A glutamate on a loop, just ahead of a short strand, was the landmark of this site on a DUF7344 domain-containing protein from Halobacteria. Against it sat a helical minibinder of 91 residues. Every structure and outcome here was a prediction, with no experiment behind it.

Target sequence: MTDDELPDDWAAPPTADEGTRRRLDALLSLLADRRRRDLLYHLETVELTDVGTLAPKVASVSEGASIDDISPDVLQQVQIDLVHVQLPKLADIGAIEYDRRSEMIRCRTLPPMLGQLVDCCRDIEAAET

Starting binder: SRFAEAKEARELLKKNPEVVERIKKQIKKPNNRILSKEEFKRLMADILKDVKDEEDAERLFKIFSSKYKRFAKEGISPKQFLRKLLGYYLN

Computed backbone of the complex, before any changes:
Amino acid sequence: MTDDELPDDWAAPPTADEGTRRRLDALLSLLADRRRRDLLYHLETVELTDVGTLAPKVASVSEGASIDDISPDVLQQVQIDLVHVQLPKLADIGAIEYDRRSEMIRCRTLPPMLGQLVDCCRDIEAAET
Amino acid sequence: SRFAEAKEARELLKKNPEVVERIKKQIKKPNNRILSKEEFKRLMADILKDVKDEEDAERLFKIFSSKYKRFAKEGISPKQFLRKLLGYYLN
Repeated sequence: MTDDELPDDWAAPPTADEGTRRRLDALLSLLADRRRRDLLYHLETVELTDVGTLAPKVASVSEGASIDDISPDVLQQVQIDLVHVQLPKLADIGAIEYDRRSEMIRCRTLPPMLGQLVDCCRDIEAAET
Repeated sequence: SRFAEAKEARELLKKNPEVVERIKKQIKKPNNRILSKEEFKRLMADILKDVKDEEDAERLFKIFSSKYKRFAKEGISPKQFLRKLLGYYLN
């Protein structure tokens, strides 16, 4: 079925199916979270990790402080966020395998569309002003 | 073990910092094609060409090849793989 309802001066849209376009929307929404982008950047350099190793690193980035200077309260808040929000969402999209019981995290090759978006975000956020 | 492999790779990369710098340069290239086996070997040769100690170069090649085997079936891109290699040094 062809959609020819576009205005005459509208640039020709891409022809990707609706499922692909919805997937893009979902991934862009996922990437609108700064901590989640930082996690994806870090996890691309890792093959295997766990919550205990990851949480201090995330807290250090968030606070702009060394791991040794992170308060127990901040570390706990980061652990809660990782376990209940961030890692489940990353597992749902196929970026990691997350075992809640052992708290082990196996980092997968990012799905192609997500990998392209993460690369773009990384290049923008690493650019000099 | 993978922990022992990562620790060994980290020490070798600290001893041979030119490898880290070549990996960083290769990451900046805009090529995102999936590597053939021959393209992989060529990439490794470029990354390792300035390593003075032949034993270090051989050890690094073996470690990097082992990691590539684990990710190749997943369709890993050159940039993604090079970031995994940097992980030995960064983490």

That glutamate, the target's E47, formed salt bridges with the binder's R2, K67 and R70 and lay against its F71. The binder's E74 and I76 met the target loop carrying R108 and T109, while its K84 and N91 hydrogen-bonded to the target backbone at V46 and T45, respectively. Binder R83 paired with target D119. Each trial made substitutions in the incumbent, the best binder so far.

The first trial combined F71M, in helix 4, with I76K, in the following loop. The phenylalanine had rested on the target's E47 and the isoleucine on its T109. With both applied, contact with the target was predicted to weaken sharply. No reliable pose emerged, so I could only suspect that flexible side chains made poor replacements for this nonpolar packing.

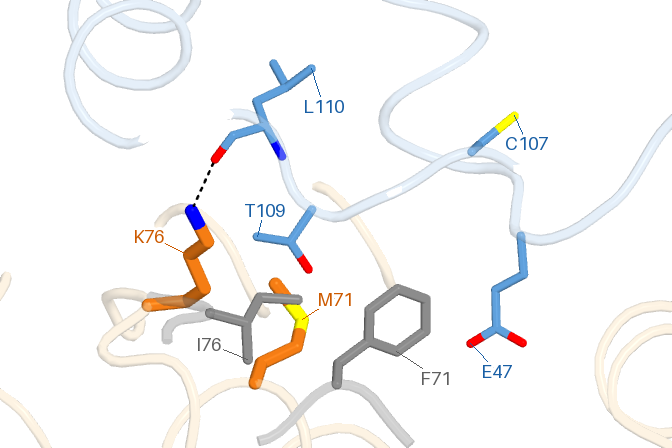
Binder substitutions I76K and F71M, with old side chains in gray, new ones in orange, and target E47, C107, T109 and L110 in blue. Here and below, any dashes link polar atoms that lie close in one sampled model; some don't hold up in repeat predictions, and the text doesn't count them.

Next came K67L and E74P, both in helix 4. K67 had paired with the target's E47, while E74 had paired with its R108 and hydrogen-bonded to its T109. As a result, predicted affinity fell steeply. The binder could not be placed with confidence. Both charges were gone, and the proline may also have distorted the end of the helix.

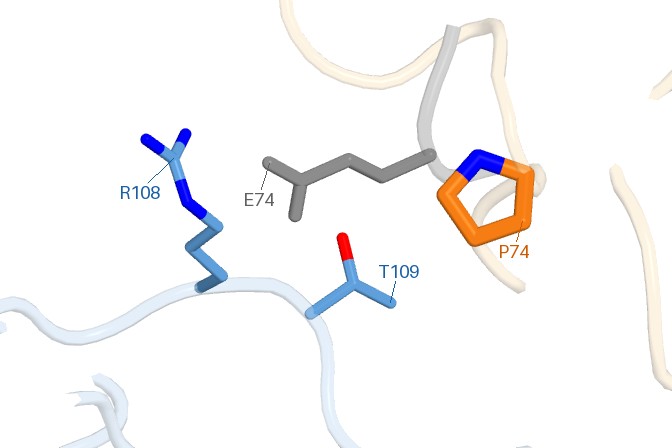
E74P beside target R108 and T109.

R70K shortened the side chain lying against the target's E47, and Q80K replaced a helix 5 glutamine that grazed target E44, T109, L110 and G115. Introduced together, they badly impaired modelled binding. The pose became uncertain. Perhaps lysine could not reproduce arginine's broad contact, or the added charge at 80 was unwelcome.

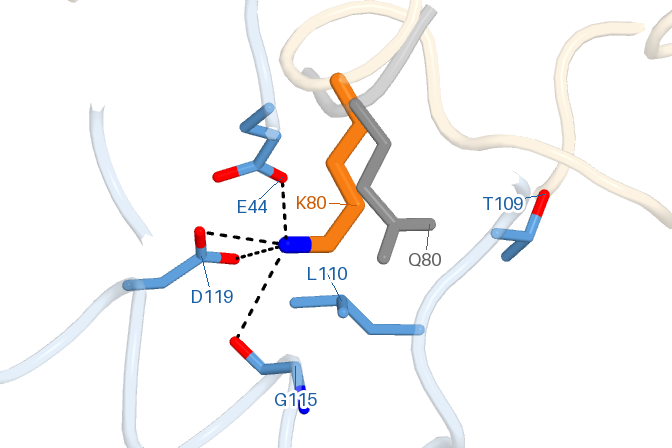
Q80K among target E44, T109, L110, G115 and D119.

R70E reversed a charge facing the target's E47, and K84R replaced a helix 5 lysine that lay against target E44 and hydrogen-bonded to the V46 backbone. The pair yielded a much looser binder in the prediction. E70 now sat near the like charge of E47, while R84 leaned on target T45 and bonded to the backbone of target C107. Repulsion seemed a likely contributor, though the binder's E74 also lost part of its hold on target T109.

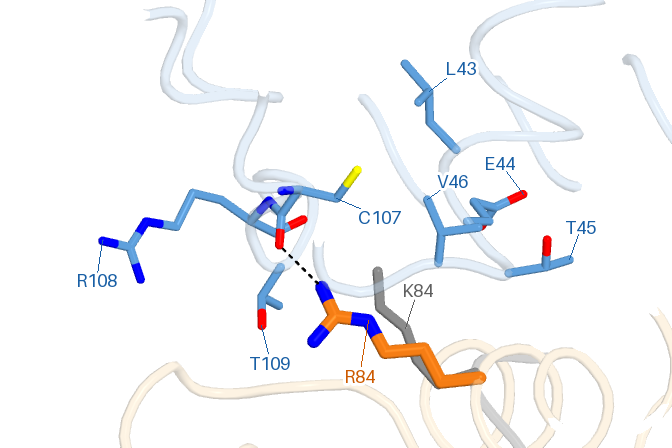
K84R with target L43 to V46 and C107 to T109.

L85I, tried alone, altered a helix 5 residue with no lasting target contact. If it went into the starting binder, binding was expected to weaken greatly. No dependable pose was found, and the contacts offered no explanation.

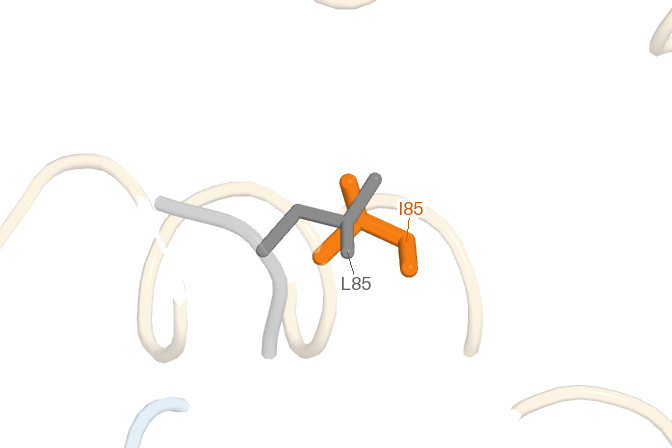
L85I, with no target residue near enough to draw.

K84F removed the amine that bonded to the target's V46 backbone, and G87Y put a ring where a helix 5 glycine had skimmed target T45. With these swapped in, the design ended up a far weaker predicted binder. It adopted a different pose, with F84 on target L48, T49 and D50, and Y87 hydrogen-bonded to target H42 amid V46, T49, T53 and K57. The new aromatic packing apparently did not repay the loss of the original arrangement.

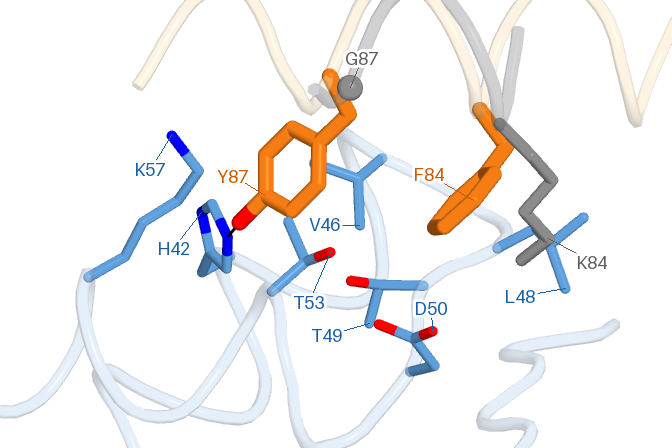
K84F and G87Y near target H42, L48, T49 and D50, with the old binder laid onto the new pose.

F61K, in helix 4, and S77R, in the loop after it, changed residues that had no regular partner on the target. With both applied, contact was predicted to persist about unchanged, and the starting design remained the incumbent. Neither new side chain engaged the target. Binder Q80 gained packing on target E44 while binder R70 and K84 lost some, possibly an even trade.

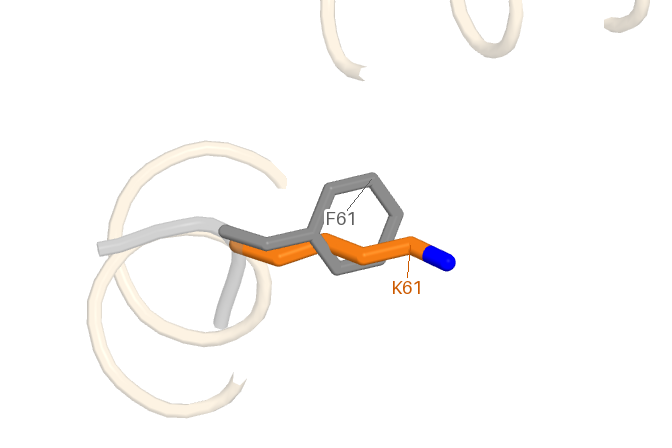
F61K, with no target residue within drawing range.

F71L, on its own, removed the ring that rested on the target's E47. As a result, computed affinity decreased. The leucine only brushed E47, the binder's R70 stopped packing there, and its E74 lost hydrogen bonds to target T109. I inferred that the phenyl ring helped seat its neighbours as well as making its own contact.

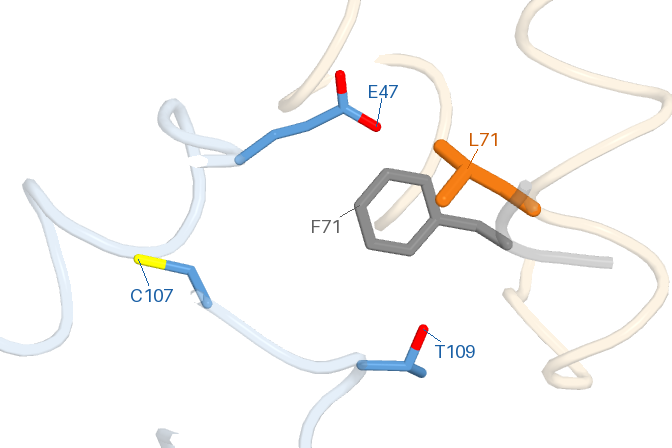
F71L beside target E47, C107 and T109.

P78R and K79H changed the start of helix 5, where the proline had made no consistent contact and the lysine had just reached the target's D119. Once introduced, they improved predicted binding, and this design became the incumbent. R78 stayed clear of the target and H79 only grazed D119, but the binder's G75 backbone now hydrogen-bonded to target T109, and its Q80 to the backbone of target L110. The loop and helix may have settled more favorably, though neither substitution could be credited alone.

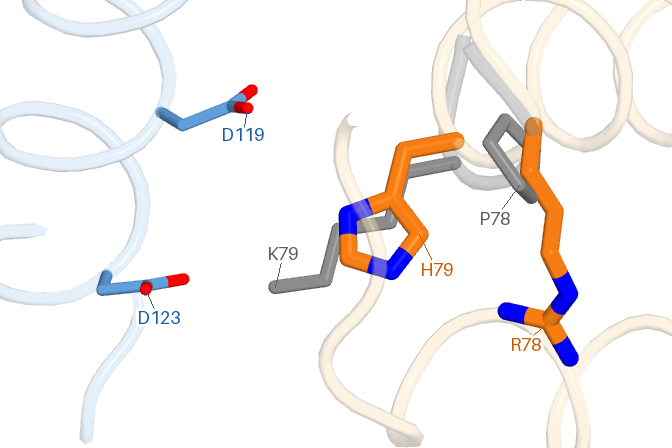
K79H and P78R with target D119 and D123.

F71W enlarged the ring on the target's E47, and H79Y enlarged the one at the edge of its D119. Applied to the new incumbent, they yielded a far looser modelled binder. No convincing pose remained. Tryptophan may have been too bulky, but the tyrosine could not be cleared of blame.

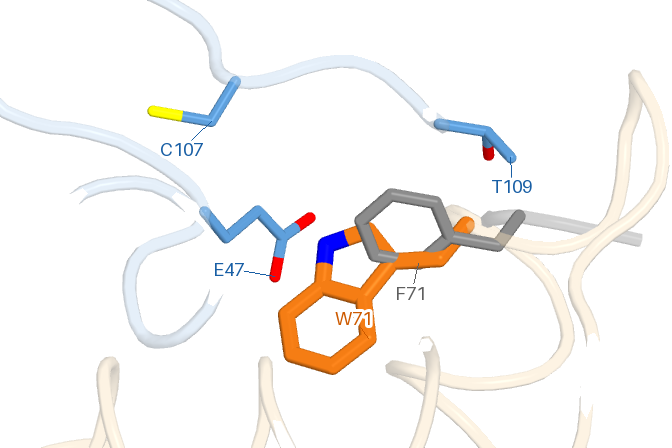
F71W near target E47, C107 and T109, with the variant laid onto the earlier design's pose.

F71L returned with G75E, replacing the ring on target E47 and the loop glycine whose backbone bonded to target T109. If both were introduced, binding was expected to weaken. L71 lay against target E47 and R108, E75 found no stable partner, and binder R70 again lost its packing on E47. Since leucine alone had already cost something, the glutamate need not have added much harm.

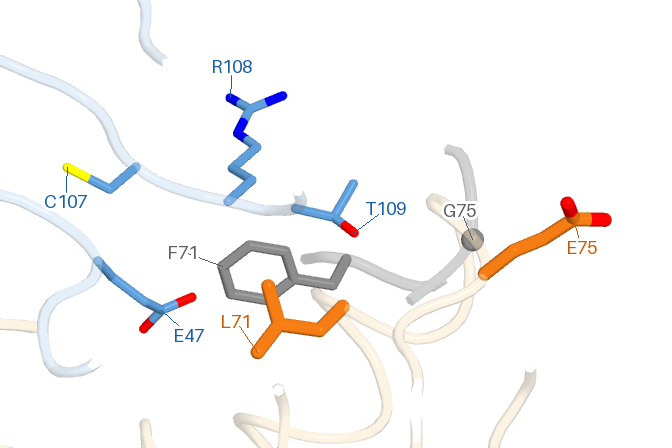
F71L and G75E beside target E47, C107, R108 and T109.

F71L was then paired with Q80F, so the ring on target E47 went along with a glutamine that now touched target L110 and bonded to its backbone. After the swap, the design was a much weaker binder by prediction. It had no trustworthy pose. The drop exceeded those in the other F71L trials, suggesting that a bulky side chain unable to hydrogen-bond suited position 80 poorly.

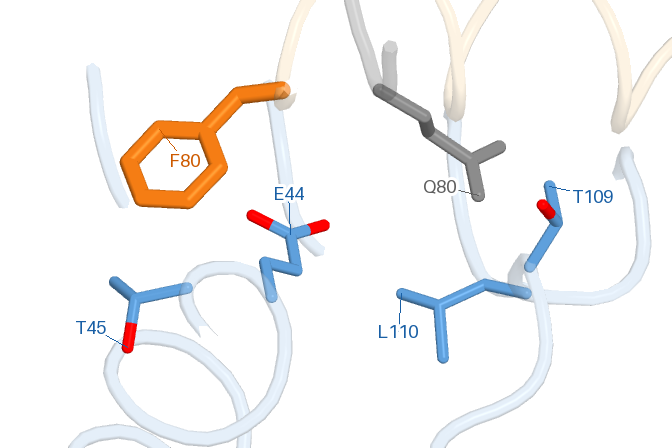
Q80F among target E44, T45, T109 and L110.

R70H and E74Y replaced the helix 4 residues that formed salt bridges with target E47 and R108, respectively. When they were applied, modelled contact weakened severely. H70 hydrogen-bonded to E47, and Y74 both bonded to and lay against R108. The partners were thus retained, but neutral hydrogen bonds were probably a poor exchange for complementary charges.

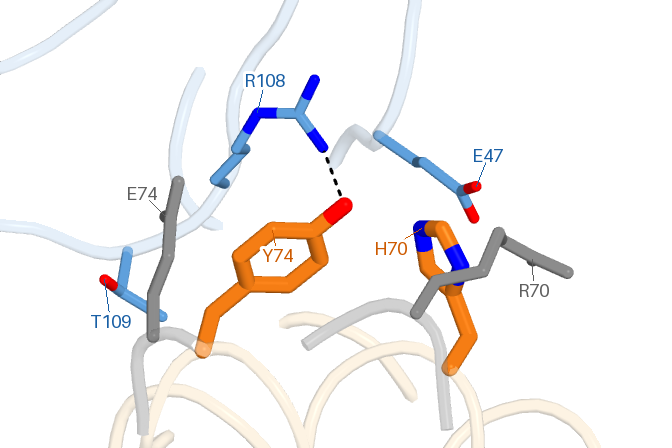
E74Y and R70H facing target E47, R108 and T109.

F71H and K84Q followed. The phenylalanine had covered target E47, and in this incumbent the lysine hydrogen-bonded to the target backbone at L43, E44 and V46. Predicted affinity dropped a long way as a result. H71 hardly reached E47, while Q84 lay along target T45 to E47 and kept only the V46 bond. A neutral amide presumably served that cluster of carbonyls less well than a charged amine, though the smaller ring may have cost something too.

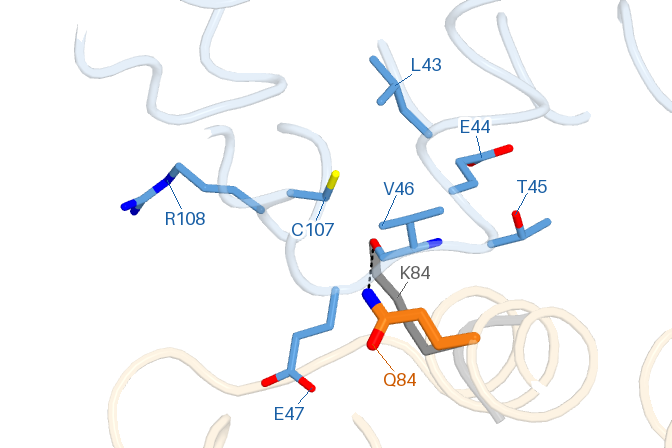
K84Q with target L43 to E47, C107 and R108.

K84A alone cut back the same lysine, which also rested against target E44 and V46. Introduced into the incumbent, it greatly impaired predicted binding. The complex no longer had a well-defined pose. A methyl group could neither reach nor bond to the target backbone, which argued that the lysine was an anchor.

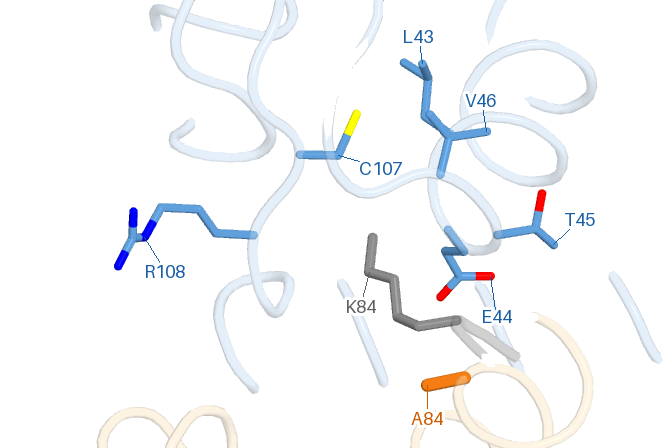
K84A with target L43 to V46, C107 and R108.

F71M and E74L replaced the ring on target E47 and the carboxylate paired with target R108. Together they yielded a far looser binder in the computation. M71 touched both target residues and L74 lay against R108, but the salt bridge was gone, as were the bonds from binder G75 and Q80 to that target loop. Nonpolar contact seemed unable to stand in for the polar network.

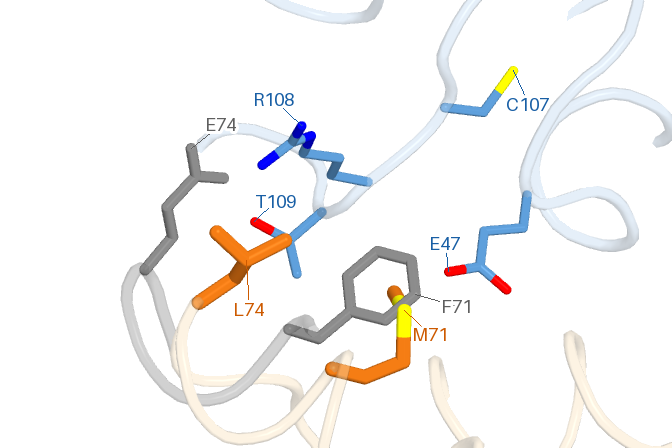
F71M and E74L beside target E47, C107, R108 and T109.

S77R was now tried alone, at a loop serine that still had no persistent target contact. If it was added to this incumbent, binding was expected to improve, and it was carried forward. R77 itself did not engage the target. Binder R83 gained a salt bridge with target E44, although the hydrogen bonds from binder G75 and Q80 lapsed. Extra positive charge near an acidic target may have helped, but the contacts did not establish why this differed from the earlier pairing with F61K.

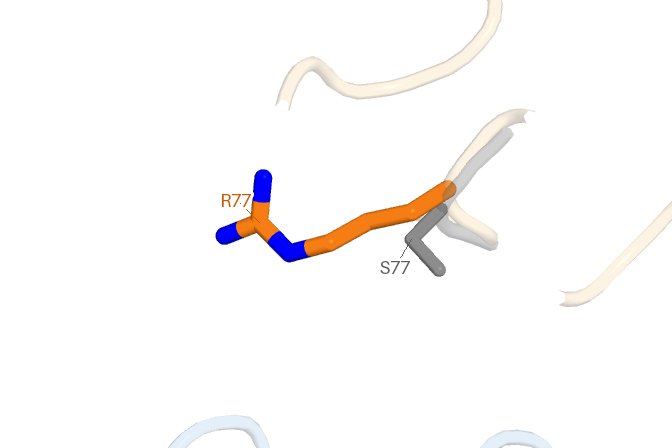
S77R, with no target residue close enough to show.

R2Y came with L85I. In helix 1, R2 had paired with target E47 but also sat near the like charge of target R106, while L85 had no steady partner. With both swapped in, the design ended up a stronger predicted binder and became the incumbent. Y2 lay against target E47 and L48, and binder F3 joined it on L48, although R83's new salt bridge was lost. I85 stayed off the target. Added packing and relief from repulsion made the tyrosine the more plausible cause, since L85I alone had done badly, but that was in a different background and R2Y was never isolated.

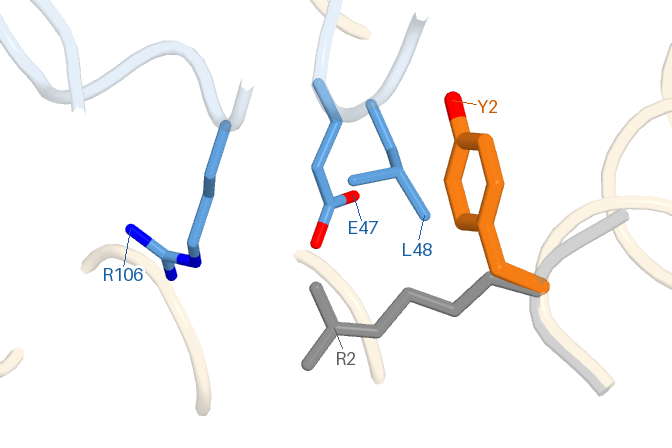
R2Y beside target E47, L48 and R106.

N32S changed a loop residue without a settled target contact, and F71Y added a hydroxyl to the ring on target E47. When both were applied, contact was predicted to weaken drastically. S32 made no lasting contact, Y71 still rested on E47, and binder R70 now lay near the like charge of target R106. The hydroxyl may have been hard to accommodate, but these small shifts did not explain so large a loss.

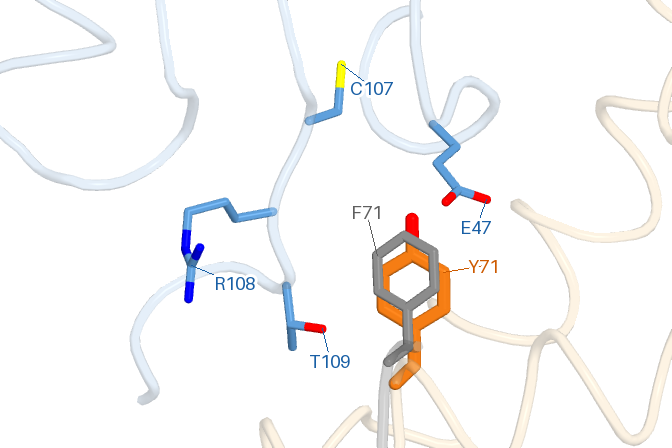
F71Y with target E47, C107, R108 and T109.

The best design overall therefore carried R2Y, S77R, P78R, K79H and L85I. It was predicted to bind far better than the start, with a confidently modelled interface.

Final binder: SYFAEAKEARELLKKNPEVVERIKKQIKKPNNRILSKEEFKRLMADILKDVKDEEDAERLFKIFSSKYKRFAKEGIRRHQFLRKILGYYLN

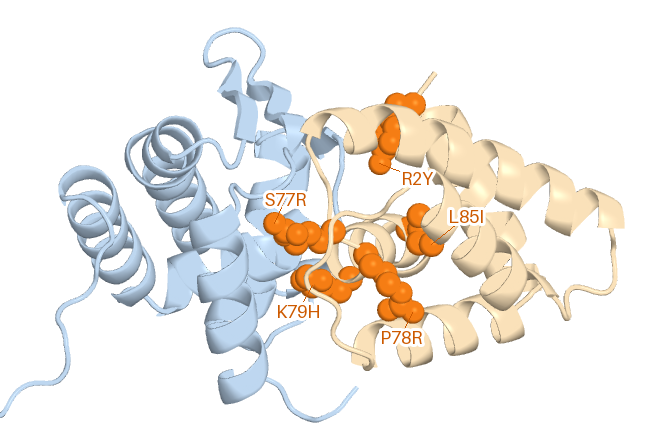
The whole final complex, with the target in pale blue, the binder in pale orange and the side chains that differ from the start as orange spheres.

The predictions favored a binder that surrounded the target's E47 with positive charge, from K67 and R70, and with a plain phenyl ring at 71. Every design that replaced F71 fared worse, although only leucine was tested alone. They also favored a glutamate at binder position 74, to pair with target R108 and bond to T109, and a lysine at 84, to reach the target backbone from L43 to V46. Around that core, the best design laid aromatic Y2 and F3 on target L48 and nonpolar I76 on target T109, with hydrogen bonds from H79 to target D119 and from N91 to target T45 and K57.

The changes to avoid, on these predictions, were neutralizing or reversing the helix 4 charges, replacing F71 or K84, and probably putting lysine or a large ring at 80. The predicted gains came at the margins, in helix 1 and in and just before helix 5, with the central side chains left in place.